# Shaping a nanobody against a gene transfer agent protein

The target was a gene transfer agent family protein from Hyphomicrobiales: MANRYRGEASLETPDGALTLRLSLDALARLETAFNVETLGALTETLVGGDLTAHQLQTVLLEALVAGGDVDRPKAEARLRQIGTPLTLRQAYVDLMRATFAP

The starting nanobody, numbered sequentially like the target, was: EVQLVESGGGLVQPGGSLRLSCVGSGRIFGFAKVGWYRQAPGQEPEFLARITFSGSTNYADSVKGRFTISRDLAKSTVYLQMDYLKPEDTAVYYCNAYNKVFEEDAWGQGTQVTVSS

Predicted starting complex, target first:
């Protein structure tokens, strides 16, 4: 069960909830993926502007892997098969709140 | 979620200066784009200036060079320094805190600025 006091959010699926979390390692990977040099610049990208669909999926993938319920290949498959635009958007918002405004 | 309070308005002579303050509450305020707008009676609201989370600024041409927006994150406050004020700057000034990710679009109550001889 996701715990917002640990910076966790849930991705709801028909098979149950999966944990999302932006660990320090996930943040470092996102800095690389978004080609930003600082955590401040990454934060601006994540909560300050519009993400492309690809960027949204990238954030959710890294968060899902860091959440620990699935390894990376399974996480990629789950996001492609299960996520609807609304479900993914809500999970993203929940993750941002848990990470930056608990 | 976010509440905003403007202050610093008043009566000033042409050529004078005022500094407006927008104090924000709530944890989302620190991540918001904060902007200043003004509205004179019978007119549409006019965008003046905006400052982002990272401190990037943007100004309307009508006030560029005369108005300066700044942000003090520790005090949860955004400032609008207004210099070389003219009678046409007379309006109610509003701050706005906007964040698309958190779906925040909050407005303050406004503060009156009057520039008169």

Every structure and every verdict on binding here came from prediction, not measurement.

## The three CDR loops

The first candidate changed binder Phe31 to Ile in CDR1 and Phe53 to Val in CDR2. Phe31 had rested against target Thr43, Val47 and Phe100, and Phe53 against target Thr43 and Glu44. The pair was predicted to be neutral, so the starting design remained the parent. Val53 kept both partners and Ile31 lost only Thr43, suggesting that neither aromatic ring was essential.

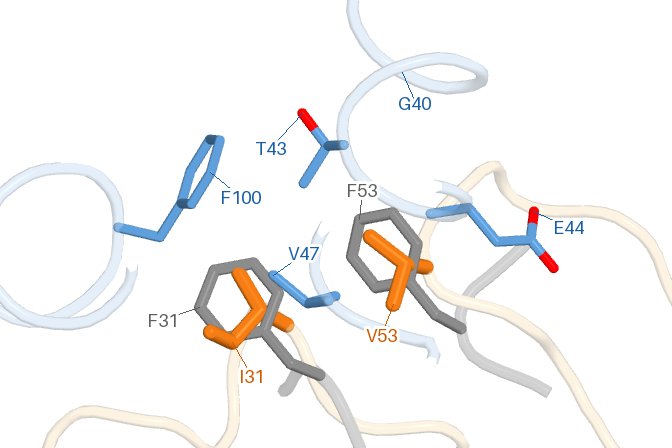
Phe31 to Ile and Phe53 to Val near target Thr43, Glu44 and Val47, with old side chains gray, new ones orange and target residues blue. Each close-up shows one of several predicted models, with close polar atoms joined by dashes; only those that persist from model to model count as bonds in the text.

Next came binder Thr52 to Val and Phe102 to Lys. Thr52 had only grazed target Glu44, while Phe102, in CDR3, lay against target Val47, Met96 and Arg97. This candidate came out behind in the prediction and was dropped. It had no reliable pose, but lysine would plausibly be a poor match for hydrophobic residues and a positive arginine.

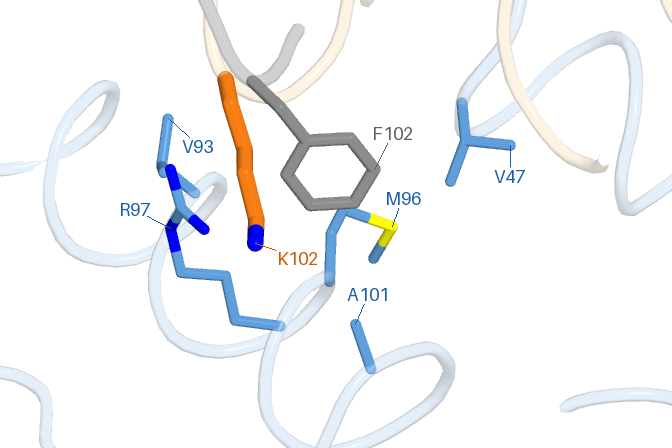
Phe102 to Lys, overlaid on the parent's pose, beside target Val47, Met96 and Arg97.

Another candidate combined binder Phe31 to Ile, Thr52 to Pro and Asn99 to Val. Phe31 had touched target Thr43, Val47 and Phe100, Thr52 had skimmed Glu44, and Asn99 had hydrogen-bonded to the backbone of Val47. The modelled interface improved, and this became the parent. Ile31 kept target Val47, while Pro52 and Val99 made only glancing contacts. Binder Lys33, however, gained a salt bridge to target Glu44 and a hydrogen bond to the Gly48 backbone. The three mutations may together have resettled the loops.

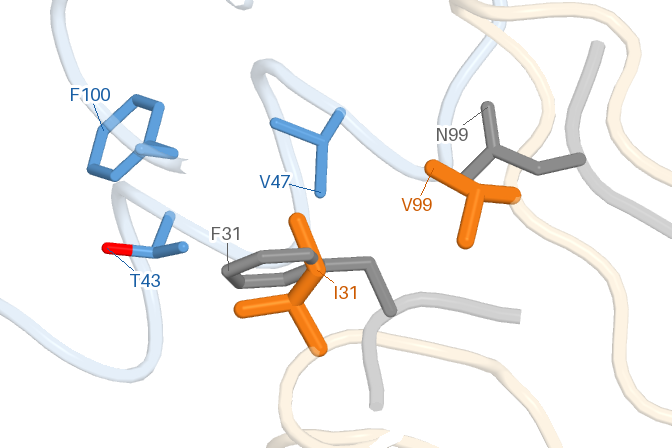
Phe31 to Ile and Asn99 to Val beside target Thr43, Val47 and Phe100.

Binder Lys33 to Ala, Phe53 to Arg and Glu103 to Gly followed. Lys33 had held target Glu44 and Gly48, Phe53 had leaned on target Gly40 and Thr43, and Glu103 had no steady partner. The combination was predicted to be deleterious and was discarded. Ala33 and Gly103 made no lasting contact, and Arg53 only brushed Thr43 and Glu44. A positive charge at 53 apparently could not replace what was removed.

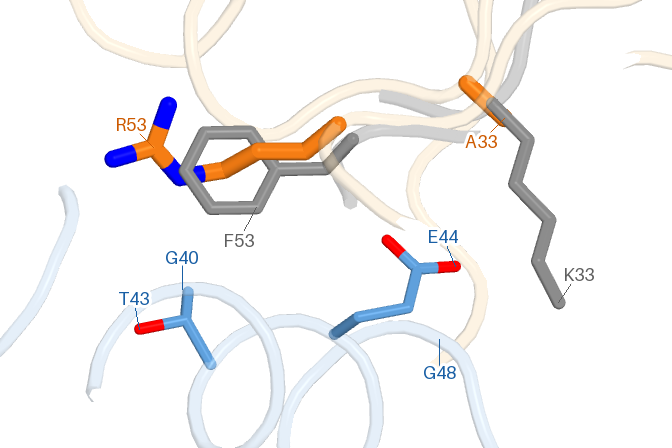
Phe53 to Arg and Lys33 to Ala near target Thr43, Glu44 and Gly48.

## CDR3 and the helix carrying target Met96

Binder Lys33 to Arg was paired with Phe102 to Tyr. In the parent, Lys33 bonded to target Glu44 and Gly48, and Phe102 sat on target Val93, Met96 and Arg97. The modelled interface deteriorated sharply, leaving no trustworthy pose. Both mutations were conservative, but arginine's larger head may not have fitted, or tyrosine's hydroxyl may have been costly to bury.

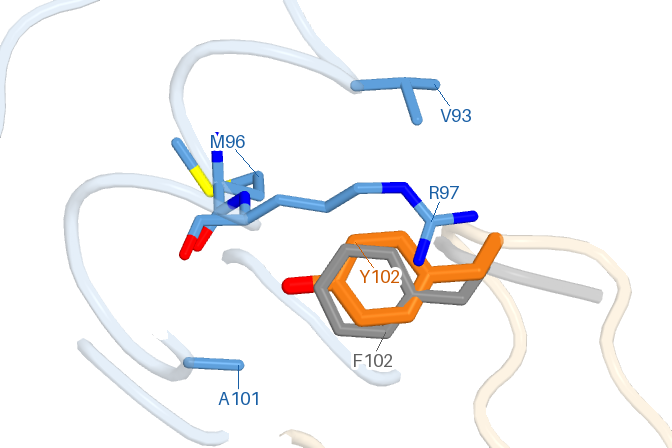
Phe102 to Tyr beside target Val93, Met96 and Arg97.

The same parent received Ser54 to Leu and Phe102 to Trp. Ser54 had made a backbone hydrogen bond with target Glu44, and Phe102 had covered the patch around target Met96. This candidate came out far behind in the prediction and could not be placed with confidence. Both side chains grew, so crowding at either site was a possible cause.

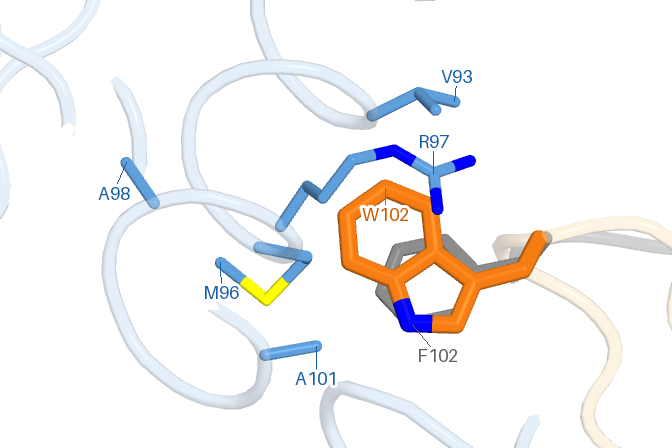
Phe102 to Trp, overlaid on the parent's pose, near target Val93, Met96 and Arg97.

Three binder side chains then shrank: Ile31 to Val, Ser54 to Gly and Phe102 to Val. They had contacted target Val47, Glu44 and the Met96 patch, respectively. The set was predicted to be strongly deleterious. No dependable pose emerged, though valine could be expected to cover much less of the target helix than a phenyl ring.

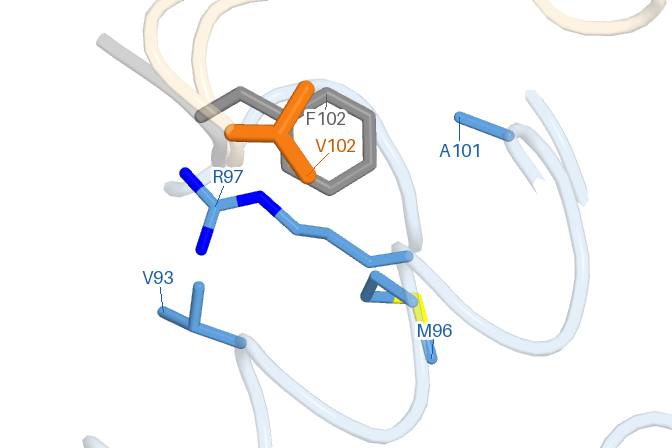
Phe102 to Val beside target Val93, Met96 and Arg97.

## Along the target from Gly40 to Asp50

The next candidate carried binder Phe53 to Val and Asp105 to Asn. Phe53 had lain against target Gly40 and Thr43, with a backbone hydrogen bond to Glu44, while Asp105 had no regular partner. It came out ahead in the prediction, and both mutations were carried forward. Val53 kept the bond and nestled against Thr43 and Glu44. Binder Ile31 reached Thr43, and Ser54 traded its backbone bond for packing on Glu44. A compact valine may have seated CDR2 better, although it had been part of a neutral pair earlier and Asn105 could have contributed.

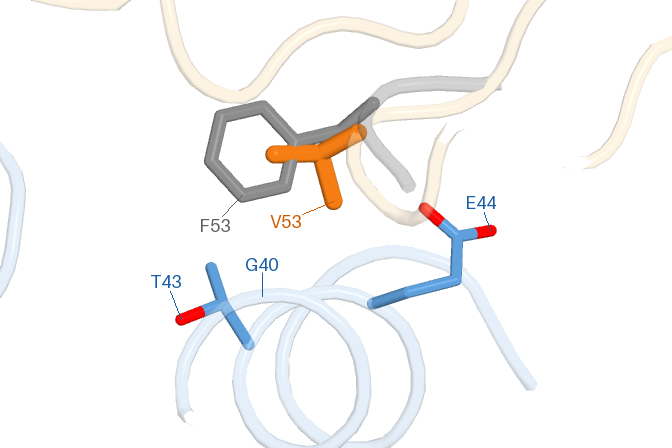
Phe53 to Val beside target Gly40, Thr43 and Glu44.

Binder Arg27 to Leu and Lys100 to Asn came next. Arg27 had touched Ala101 and Pro102 at the target's C-terminus. Lys100 had run along target Val47 to Asp50, forming a salt bridge with the aspartate. The modelled interface deteriorated greatly. Leu27 lost steady contact, Asn100 kept only Gly48, and binder Lys33 lost its salt bridge. The long, positive side chains had probably offered reach and charge that their replacements lacked.

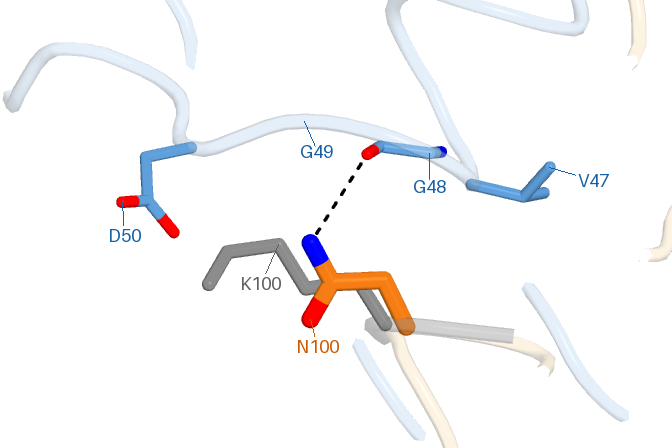
Lys100 to Asn beside target Val47, Gly48, Gly49 and Asp50.

Another candidate changed binder Lys33 to Ala and Ser54 to Gly. Both residues had contacted target Glu44, and Lys33 had also bonded to Gly48. In the prediction it came out far behind. The nanobody adopted a different pose, with Ala33 just brushing target Pro102 and Gly54 grazing target Val47. Trimming two partners of Glu44 at once may have removed an anchor that oriented the binder.

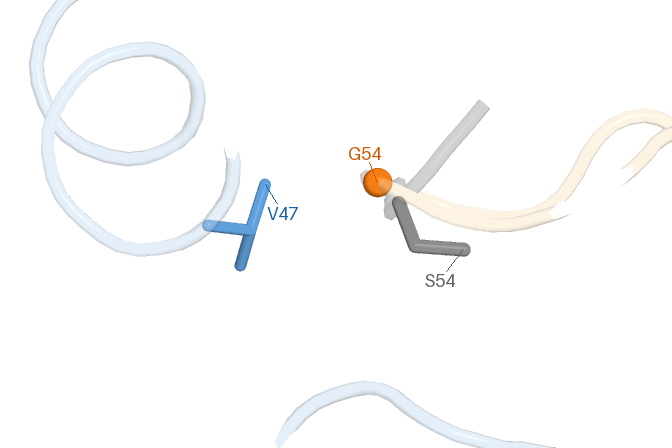
Ser54 to Gly near target Val47, with the parent overlaid on the new pose.

## Around target Glu44 and Arg97

Binder Ser54 to Pro arrived with Phe102 to Leu. Ser54 had rested on target Glu44, and Phe102 on target Val93, Met96 and Arg97. These mutations were predicted to be highly deleterious, and the pose was uncertain. Proline might have distorted CDR2, while leucine offered hydrophobicity without the ring's broad, flat face.

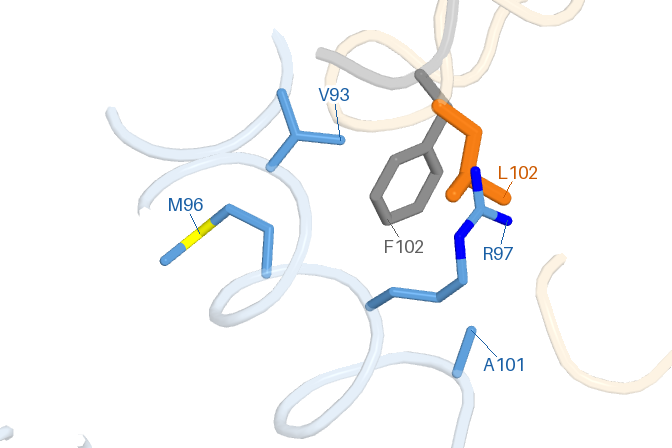
Phe102 to Leu, overlaid on the parent's pose, near target Val93, Met96 and Arg97.

Binder Pro52 to Gly and Glu104 to Asp altered one residue lying against target Glu44 and another forming a salt bridge with target Arg97. The candidate came out about level in the prediction, and the parent stayed. Gly52 hardly reached Glu44, and both Asp104 and binder Lys33 were left without salt bridges. Binder Ser54 and Ser56 gained hydrogen bonds to Glu44, which may have offset the losses.

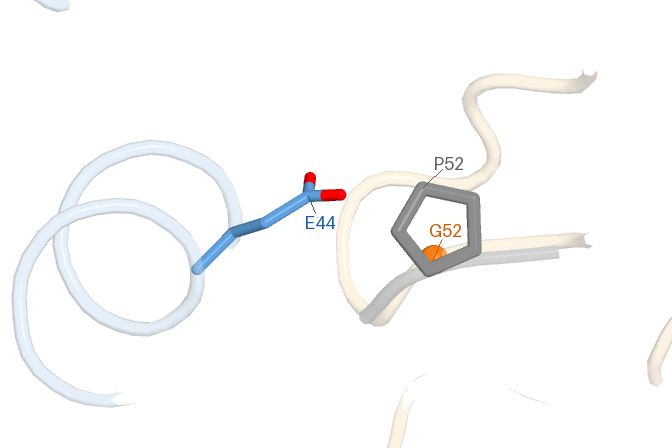
Pro52 to Gly beside target Glu44.

The following candidate combined binder Val53 to Phe, Phe102 to Tyr and Glu104 to Asp. Val53 had touched target Thr43 and Glu44, Phe102 the Met96 patch, and Glu104 target Arg97. The modelled interface deteriorated severely, with no credible pose. Phe53 had worked in earlier parents and Asp104 had just been tolerated, so Tyr102 was the likeliest cause, though it was not tested alone.

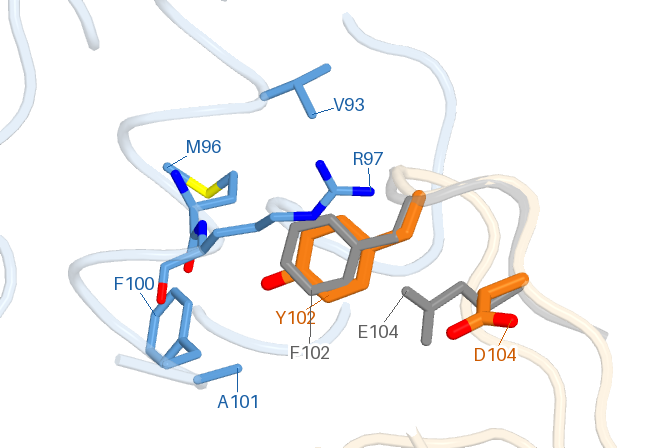
Phe102 to Tyr and Glu104 to Asp near target Val93, Met96 and Arg97.

Two CDR3 mutations followed, Tyr98 to Glu and Glu104 to Val. Tyr98 had no steady target contact, while Glu104 had paired with target Arg97. Together they were predicted to be beneficial, and the candidate became the parent. Neither new residue held on to the target. Binder Ser54 gained a hydrogen bond to target Glu44, but Lys33 and Val53 lost their bonds to it, and Ile31 left target Val47. These contacts did not explain the gain.

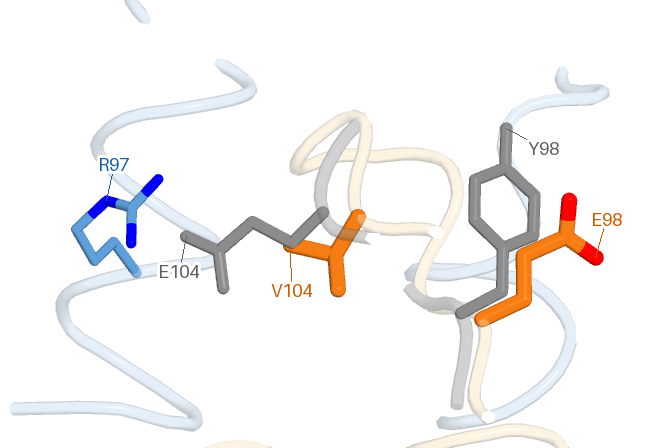
Tyr98 to Glu and Glu104 to Val, shown with target Arg97.

## Target Val47 and its neighbours

Binder Ile31 to Gly was tried with Phe102 to Leu. Ile31 now lay against target Thr43 and Phe100, and Phe102 still covered target Val93, Met96 and Arg97. The pair came out far behind the parent in the prediction. No reliable pose was found, but both mutations removed hydrophobic surface, and glycine may also have loosened CDR1.

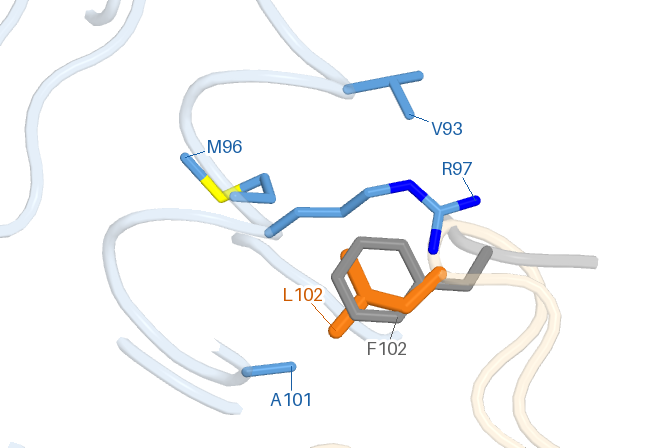
Phe102 to Leu beside target Val93, Met96 and Arg97.

Next were binder Ser54 to Leu and Val101 to Ser. Ser54 had hydrogen-bonded to target Glu44. Val101 had sat among target Val47, Tyr92 and Met96, its backbone bonded to that of Val47. The predicted effect was strongly deleterious, and the binder's placement became uncertain. Either mismatch could have been responsible: a greasy leucine beside a carboxylate, or a polar serine in a hydrophobic cluster.

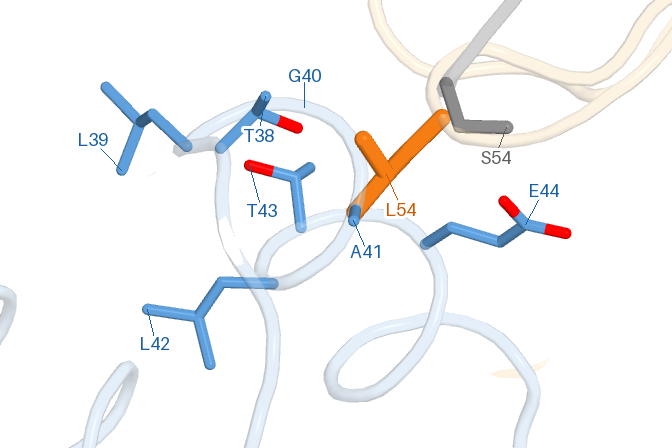
Ser54 to Leu, overlaid on the parent's pose, near target Gly40, Thr43 and Glu44.

Binder Val53 to Leu accompanied Lys100 to Tyr. Val53 had contacted target Thr43 and Glu44, while Lys100 touched target Gly48 and shared a backbone hydrogen bond with Val47. The modelled interface deteriorated markedly. Tyr100 kept those contacts and added target Gly49 and Asp50, but binder Pro52, Leu53 and Ser54 no longer packed against Glu44, and Ser54 lost its hydrogen bond. The CDR2 losses may have outweighed the new contacts.

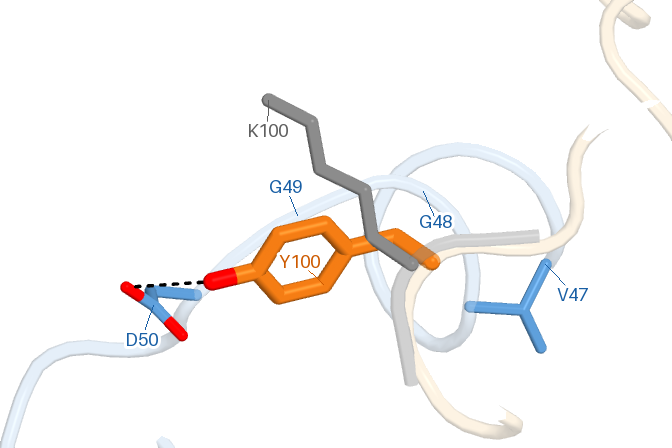
Lys100 to Tyr beside target Val47, Gly48, Gly49 and Asp50.

Binder Ile31 to Asp, Pro52 to Thr and Ser54 to Tyr were made together. Ile31 had touched target Thr43 and Phe100, and the other two target Glu44. This candidate came out far behind in the prediction, without a convincing pose. Threonine had occupied position 52 at the start, so suspicion fell more on the charge at 31 or the bulk at 54.

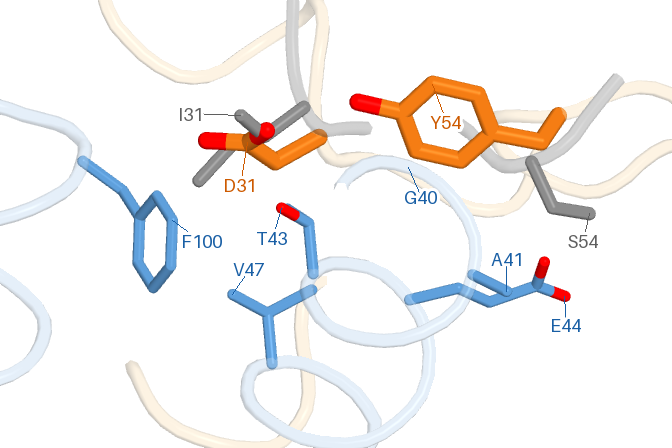
Ser54 to Tyr and Ile31 to Asp near target Thr43, Glu44 and Phe100.

## The interface as a whole

The best design carried Phe31 to Ile, Thr52 to Pro, Phe53 to Val, Tyr98 to Glu, Asn99 to Val, Glu104 to Val and Asp105 to Asn. It came out far ahead of the start in the prediction, with a moderately confident interface.

Its sequence was: EVQLVESGGGLVQPGGSLRLSCVGSGRIFGIAKVGWYRQAPGQEPEFLARIPVSGSTNYADSVKGRFTISRDLAKSTVYLQMDYLKPEDTAVYYCNAEVKVFEVNAWGQGTQVTVSS

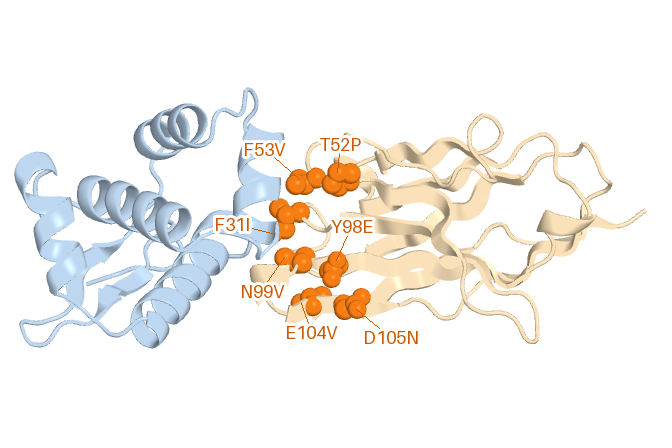
The final complex, with the target pale blue, the binder pale orange and mutated side chains as orange spheres.

The predictions favored a hydrophobic CDR3, with binder Val99 on target Val47, Val101 among target Val47, Tyr92 and Met96, and Phe102 across target Val93, Met96 and Arg97. Backbone hydrogen bonds from binder Lys100 and Val101 tied this loop to Val47. Around target Glu44, they favored a compact CDR2 of Pro52, Val53 and a small, polar Ser54. In CDR1, hydrophobic Ile31 met target Thr43 and Phe100, and the long Arg27 reached the target's C-terminus.

The main changes to avoid were replacements of binder Phe102 or Ser54. Every candidate altering either fell behind in the prediction, as did those replacing binder Lys33, Lys100 or Val101, although always alongside other mutations. Individual salt bridges seemed more dispensable: the best modelled interface had none, relying on hydrophobic packing and a few hydrogen bonds.